Interviewer: The site on this OmpA-like domain-containing protein from Variovorax mixes charged, aliphatic and aromatic side chains. A binder has to cover the greasy patches without stranding the charges beside them. We start from an antibody Fv.

Target: MSLVLALTLASANAQGCSRVIQITLDFQEDSAQLESKQILRLARWLVDVRGLFQYGDADVEGVAVGNEAGKDRKELARRRADAAASALKTLLGGLPIHSSSNVYPTDFIRSSGNYAVVQLNPVNAPDCSPVPIPGFKY

Starting Fv: VH: QVQLVQSGAEVKKPGASVKVSCKASGYNSTDTIFNWMRQAPGQGLEWMGWIDPHSGKTKYADKFQGRVTFTLDTSISTAYMELSRLRSDDTAVYYCARLGLLYMKLQYWGQGTLVTVSS VL: DVVMTQSPLSLPVTLGQPASISCRSSQSFVFDNAPILLHWYLQKPGQSPQLLIYKVSNPFSGVPDRFSGSGSGTDFTLKISRVEAEDVGVYYCMQMLQLPFTFGQGTKLEIK

This is the structural model for those sequences.
């Protein structure tokens, strides 16, 4: 195996140590409709990440916000999860999807709180444990 | 390989400013919220705030409001924390961490940056 | 601010024996359908904190099954079923439901 091939393999492995392969899909306020712009973002993201790792499953979380979590807030979050999971299934079939939905207080969520999260879970990612800095004392 | 690599230790005089960098290595996502914490020598952890690369919005803990600024350079996957008008009780190790939006948790931390403020 | 109070602050344990760490919040995290964003971290000597348990009881990826979490309301517990030498460090609970996000003061676990 030539030195050039070894350097090419090292470059492929220099993707860093990240187990968090995730994207957020935005929704309009009070909507669970996944707009075509967001489906395109998801599709492009999947092209970008499919070659980084082998994936075993995915997680999807639908999110809504409110200071009081009523039935309509719970249903909105569930419908957002379903829309994101359905889009993922269409674009990347054959991957088990673990879906959930939650209602959060407005002060703690990404600016609007109107999103779903899609996360792909690698099976063979490197260990991402912190490494001590020489001479560091906490 | 460390997922978040922070800039090196700094020594500052009271009244100065410090800017700490936090570079995400590997997969580059604009959807990861960066959080900043600090830890004074021999003390516990203190949350300072977050910056969301998706929206560009920030949240600062009230204690630091007016003295701290978070910024991003998404082209190099790097977050910055600048703390101004330094005083001796700002001596601490400063950490960045990625906020996993799936169930809102700080799952990966930088190695820390010691900032020493002394005359 | 929500104050997170840990007990004990110092925890000497014999190798192979169980350990238990308490975390109590000054306020209840009572929002219908909001998850309880109570997390546990370990800071080993000379290292950054690492996530152990998220959302009260869920082990993070790669965390040994001897670590478990439980609790509700204002009272939360981290348990180690059999302490190993690599478990030495300071354990922190953290809440992420109310701003500012706050940590407990830490529990230093040592082998005696």

How should we read the designs?

Designer: Every structure and binding effect here is a computational prediction, with no experimental measurement behind it. H: and L: mark the binder's heavy and light chains, each numbered sequentially, and target residues have no prefix. The baseline is the best design so far.

Interviewer: What does L:P35->V + L:L97->M do?

Designer: The design is predicted to bind more tightly and becomes the baseline. In CDR-L1, valine rests against N102 and Y104, as proline does. In CDR-L3, leucine only grazes F108, whereas methionine lies against P105. Elsewhere, H:V2 meets P130 and H:R98 meets V20. The mutations arrive together, so neither can take the credit alone.

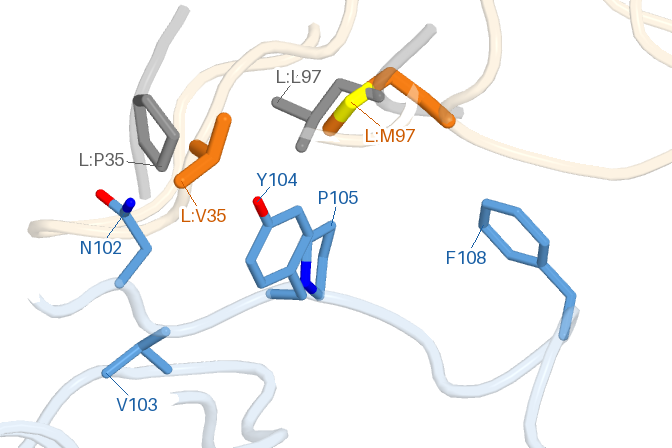
L:P35->V + L:L97->M near N102, Y104, P105 and F108, with old side chains gray, new ones orange and target residues blue. In every panel, a dashed line is a polar contact in that particular model; a bond that most other predictions lack is treated as absent in the text.

Interviewer: And H:T32->R + L:L37->Y?

Designer: It is far less likely to bind, by the model, so the baseline stays. Beforehand, H:T32 in CDR-H1 skims V20 and L:L37 in CDR-L1 sits against Y104. The mutant cannot be placed reliably on the target. Both replacements are larger, so crowding is plausible, but either could be responsible.

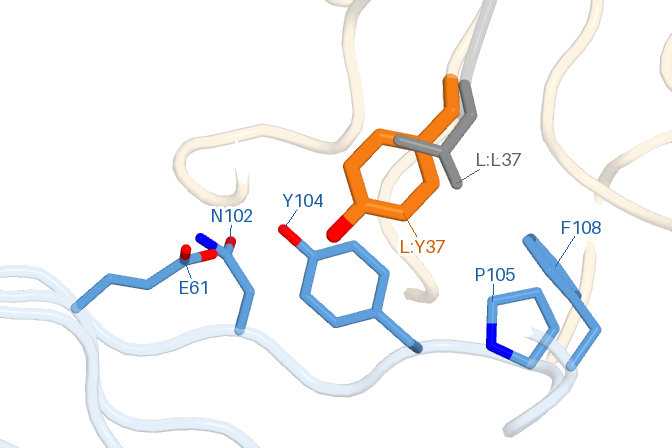
L:L37->Y laid onto the earlier design's pose, near E61, N102, Y104 and F108.

Interviewer: What about H:M104->D, in CDR-H3?

Designer: Computed binding goes down sharply, and methionine stays. It nestles against the target's Y104 and I109, while the aspartate design has no dependable bound arrangement. A short, charged side chain probably loses that packing and is costly to strip of water.

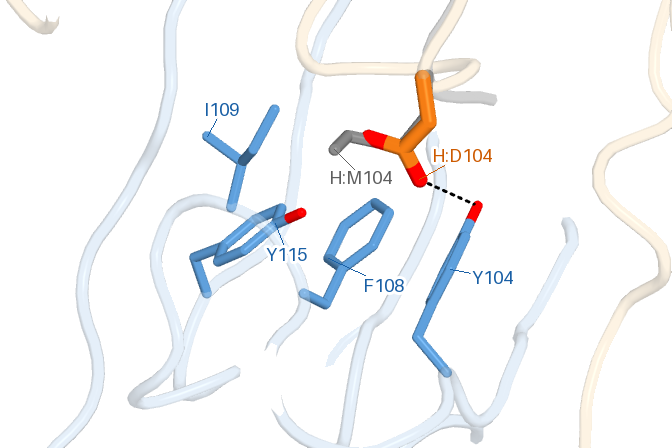
H:M104->D beside the target's Y104, F108, I109 and Y115.

Interviewer: How does H:D52->S fare?

Designer: Predicted affinity is about the same, and the baseline stands. This CDR-H2 aspartate forms a salt bridge with R110, whereas serine makes no lasting contact. The bridge seems dispensable, perhaps because H:D31 also pairs with R110.

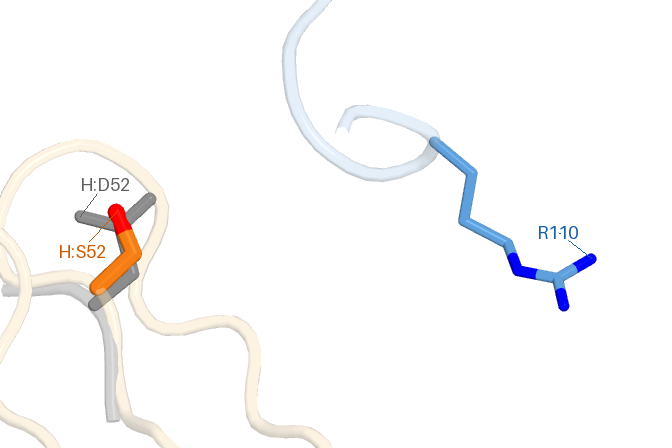
H:D52->S beside R110.

Interviewer: What happens with H:G26->D + L:L99->I?

Designer: Computed binding hardly moves, so neither is kept. The CDR-H1 glycine brushes A14 and Q15, while aspartate touches and hydrogen-bonds to S18. In CDR-L3, either leucine or isoleucine gives F108 a nonpolar partner. The contact between H:V2 and P130 is lost.

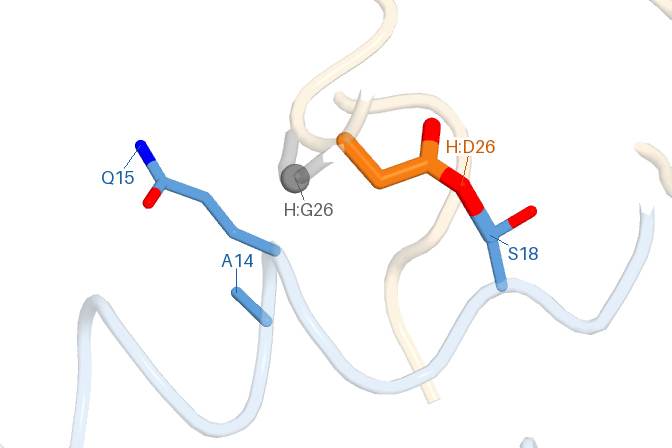
H:G26->D with A14, Q15 and S18.

Interviewer: And L:L37->I?

Designer: It is predicted to bind about as tightly, and leucine stays. Both isomers lean on Y104, although H:V2 again leaves P130. The ring apparently accepts either branching pattern in a side chain of this size.

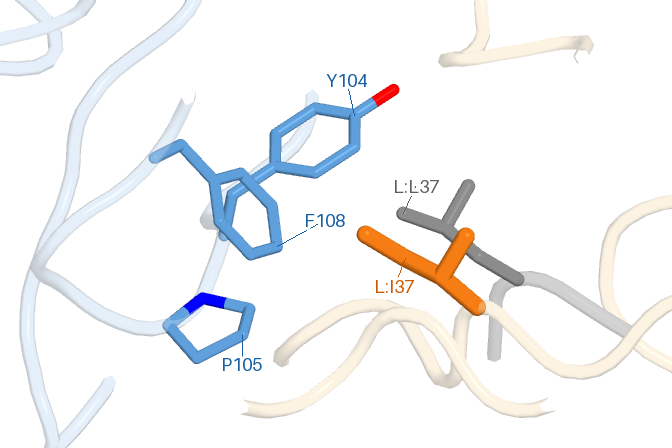
L:L37->I near Y104, P105 and F108.

Interviewer: What does H:S29->R do in CDR-H1?

Designer: Predicted affinity is essentially unchanged, so the baseline holds. Serine hydrogen-bonds to the backbone of Q22. Arginine instead forms a salt bridge with D48 and uses its own backbone to bond to W45. New hydrogen bonds link H:T30 to V20, and H:D31 and H:L101 to Q22, but H:V2 and H:R98 lose their packing. The gains and losses may cancel.

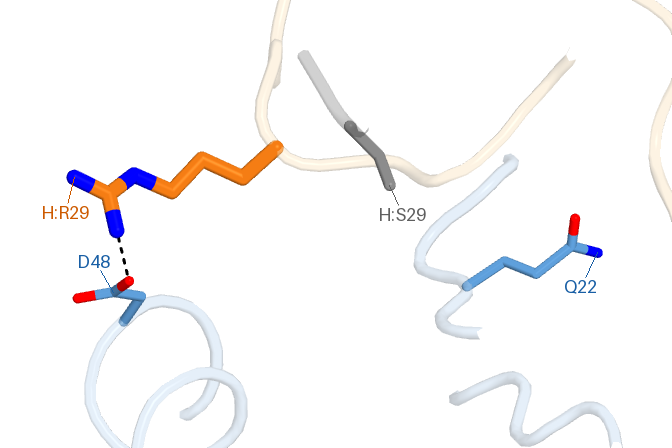
H:S29->R with Q22 and D48.

Interviewer: And L:D32->E, in CDR-L1?

Designer: It is about as likely to bind, by the model, and is not carried forward. Aspartate lies at the fringe of E68 and A69, while glutamate makes a backbone-to-backbone hydrogen bond with A69. That bond does not use the longer side chain, which may be why the extra reach adds little.

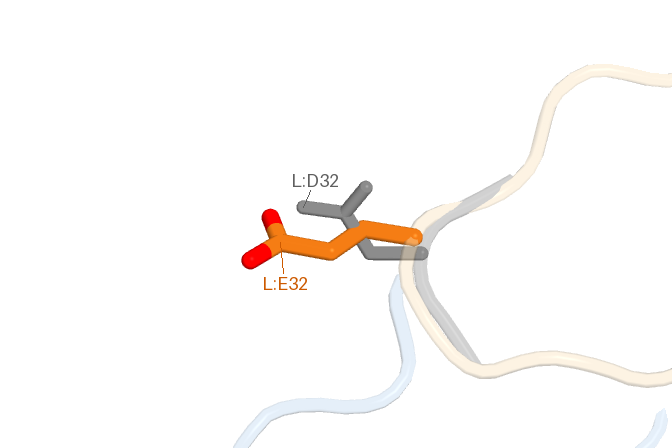
L:D32->E, with no target residue close enough to be drawn.

Interviewer: What comes of H:D31->Y?

Designer: Computed binding stays level, and aspartate remains. From CDR-H1 it touches I23, hydrogen-bonds to T24 and forms salt bridges with R41 and R110. Tyrosine lies against Q22, I23 and R41 and hydrogen-bonds to R41. Meanwhile H:L101 gains a backbone bond to Q22, and H:Y108 reaches C128. These contacts seem to make up for the lost charge pairs.

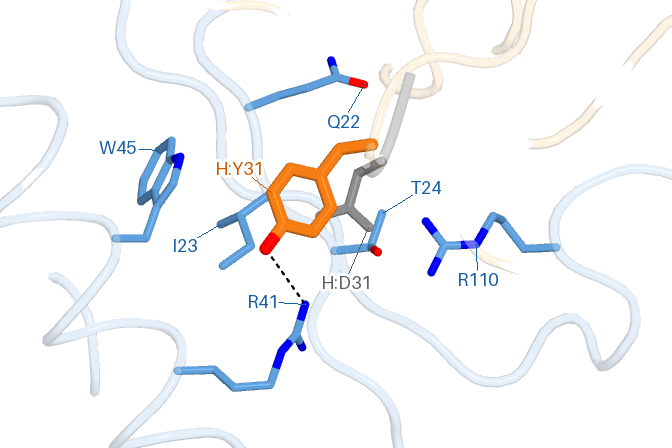
H:D31->Y among Q22, I23, T24, R41 and R110.

Interviewer: How about H:R98->Q + L:L37->W?

Designer: That design is predicted to bind more weakly and is set aside. In CDR-H3, arginine presses against V20, which glutamine scarcely reaches. Tryptophan keeps leucine's contact with Y104 and adds F108, while H:Q1 picks up C17 and L:F31 picks up E68 and A69. The cost could lie in looser packing at V20 or in fitting the bulky ring.

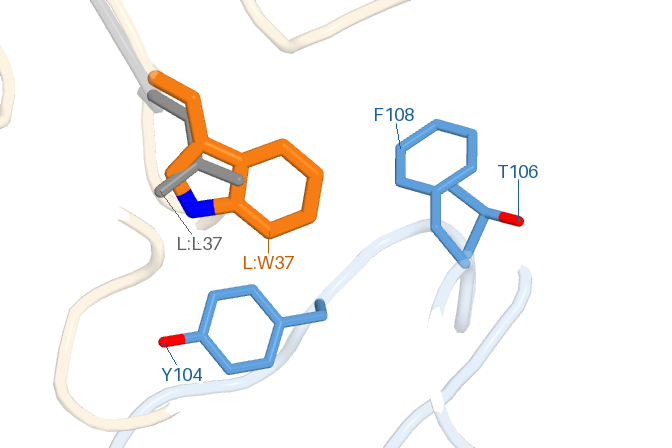
L:L37->W near Y104, T106 and F108.

Interviewer: What does H:L102->Q do?

Designer: Predicted affinity is lower, so leucine stays. This CDR-H3 residue fits against D59, V117 and Q119 on the target's strands. Glutamine only brushes them and E61, although H:L101 and H:Y103 gain backbone hydrogen bonds to Y115 and Y104, respectively. Despite its polar residues, the patch seems to prefer a snug nonpolar shape.

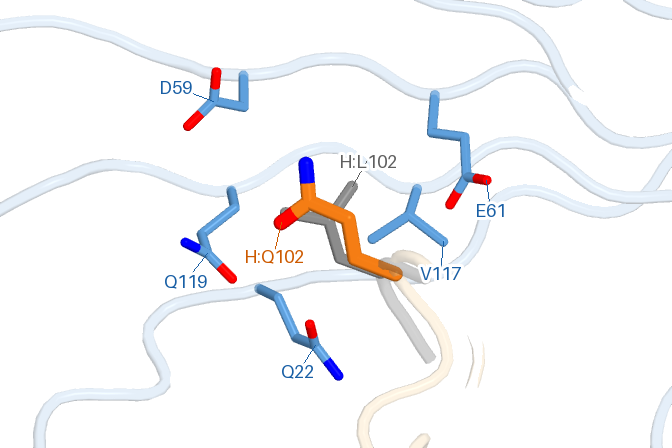
H:L102->Q facing D59, E61, V117 and Q119.

Interviewer: And L:A34->V?

Designer: Computed binding goes up, and this becomes the baseline. Alanine in CDR-L1 has no consistent contact, but valine reaches V103, Y104 and P105. Its two extra methyl groups probably fill space along that nonpolar stretch. Elsewhere, H:T30 gains a backbone hydrogen bond to R110, and H:R98 loses its packing with V20.

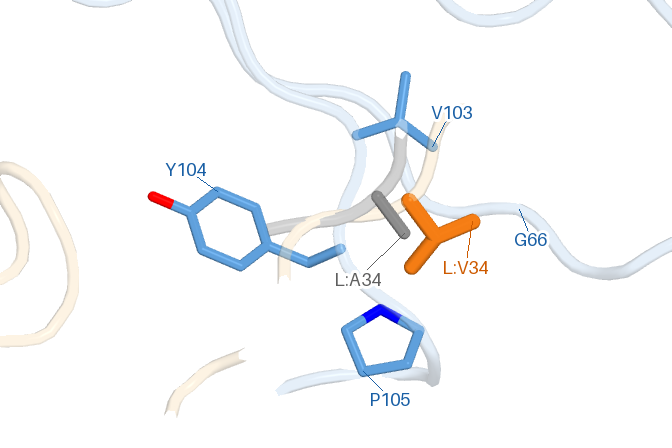
L:A34->V near G66, V103, Y104 and P105.

Interviewer: What happens with H:I33->F + L:L37->F?

Designer: Predicted affinity is much lower, and neither is kept. In CDR-H1, phenylalanine settles against R110, which isoleucine only grazes, and the H:T30 bond to R110 disappears. On the light chain, leucine touches both Y104 and F108 in this baseline, but phenylalanine keeps only Y104. These modest changes do not explain so large a drop.

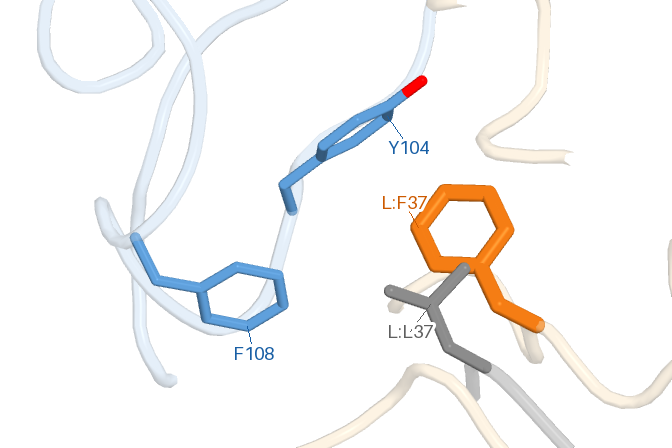
L:L37->F beside Y104 and F108.

Interviewer: And H:T32->Y + L:V34->A?

Designer: The design is predicted to bind more weakly, so the baseline stands. Tyrosine firms up threonine's glancing contacts with V20 and Q22, and L:F31 meets P105. Alanine, however, retains only a trace of valine's packing along V103 to P105. Since valine helps as a single mutation, its removal is the likely cause, though the tyrosine's own effect is not isolated.

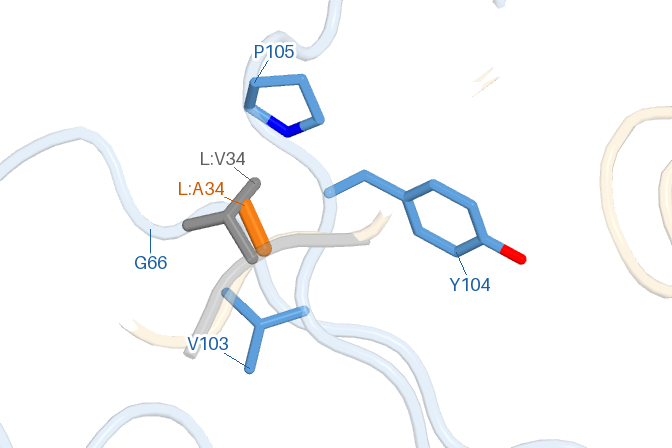
L:V34->A near G66, V103, Y104 and P105.

Interviewer: Which design is best overall?

Designer: The one carrying L:A34->V + L:P35->V + L:L97->M. It is predicted to bind more tightly than the starting Fv, and its interface is modelled with moderate confidence.

Final Fv: VH: QVQLVQSGAEVKKPGASVKVSCKASGYNSTDTIFNWMRQAPGQGLEWMGWIDPHSGKTKYADKFQGRVTFTLDTSISTAYMELSRLRSDDTAVYYCARLGLLYMKLQYWGQGTLVTVSS VL: DVVMTQSPLSLPVTLGQPASISCRSSQSFVFDNVVILLHWYLQKPGQSPQLLIYKVSNPFSGVPDRFSGSGSGTDFTLKISRVEAEDVGVYYCMQMMQLPFTFGQGTKLEIK

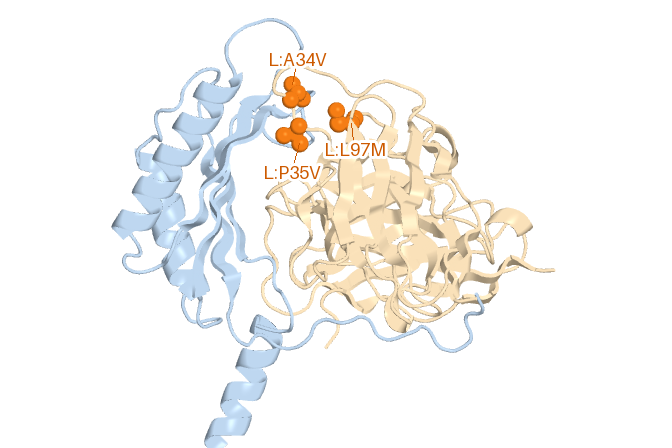
The whole final complex, with the target pale blue, the binder pale orange and the side chains that differ from the start as orange spheres.

Interviewer: So what does this target want from a binder?

Designer: The predictions favor well-fitted nonpolar side chains along V103, Y104, P105 and F108, and over V117. The clearest evidence is for L:V34, H:M104 and H:L102, each supported by a single mutation. L:V35 and L:M97 are supported only as a pair. L:L37 can be leucine or isoleucine. Every design with an aromatic residue there fares worse, although each also carries a second mutation.

The polar contacts look more forgiving. H:D31 and H:D52 form salt bridges with the target's arginines, yet tyrosine at the former or serine at the latter leaves computed binding about level, and new polar contacts around the rim bring no clear gain. The predictions argue against putting aspartate in place of H:M104, making H:L102 polar or shrinking L:V34.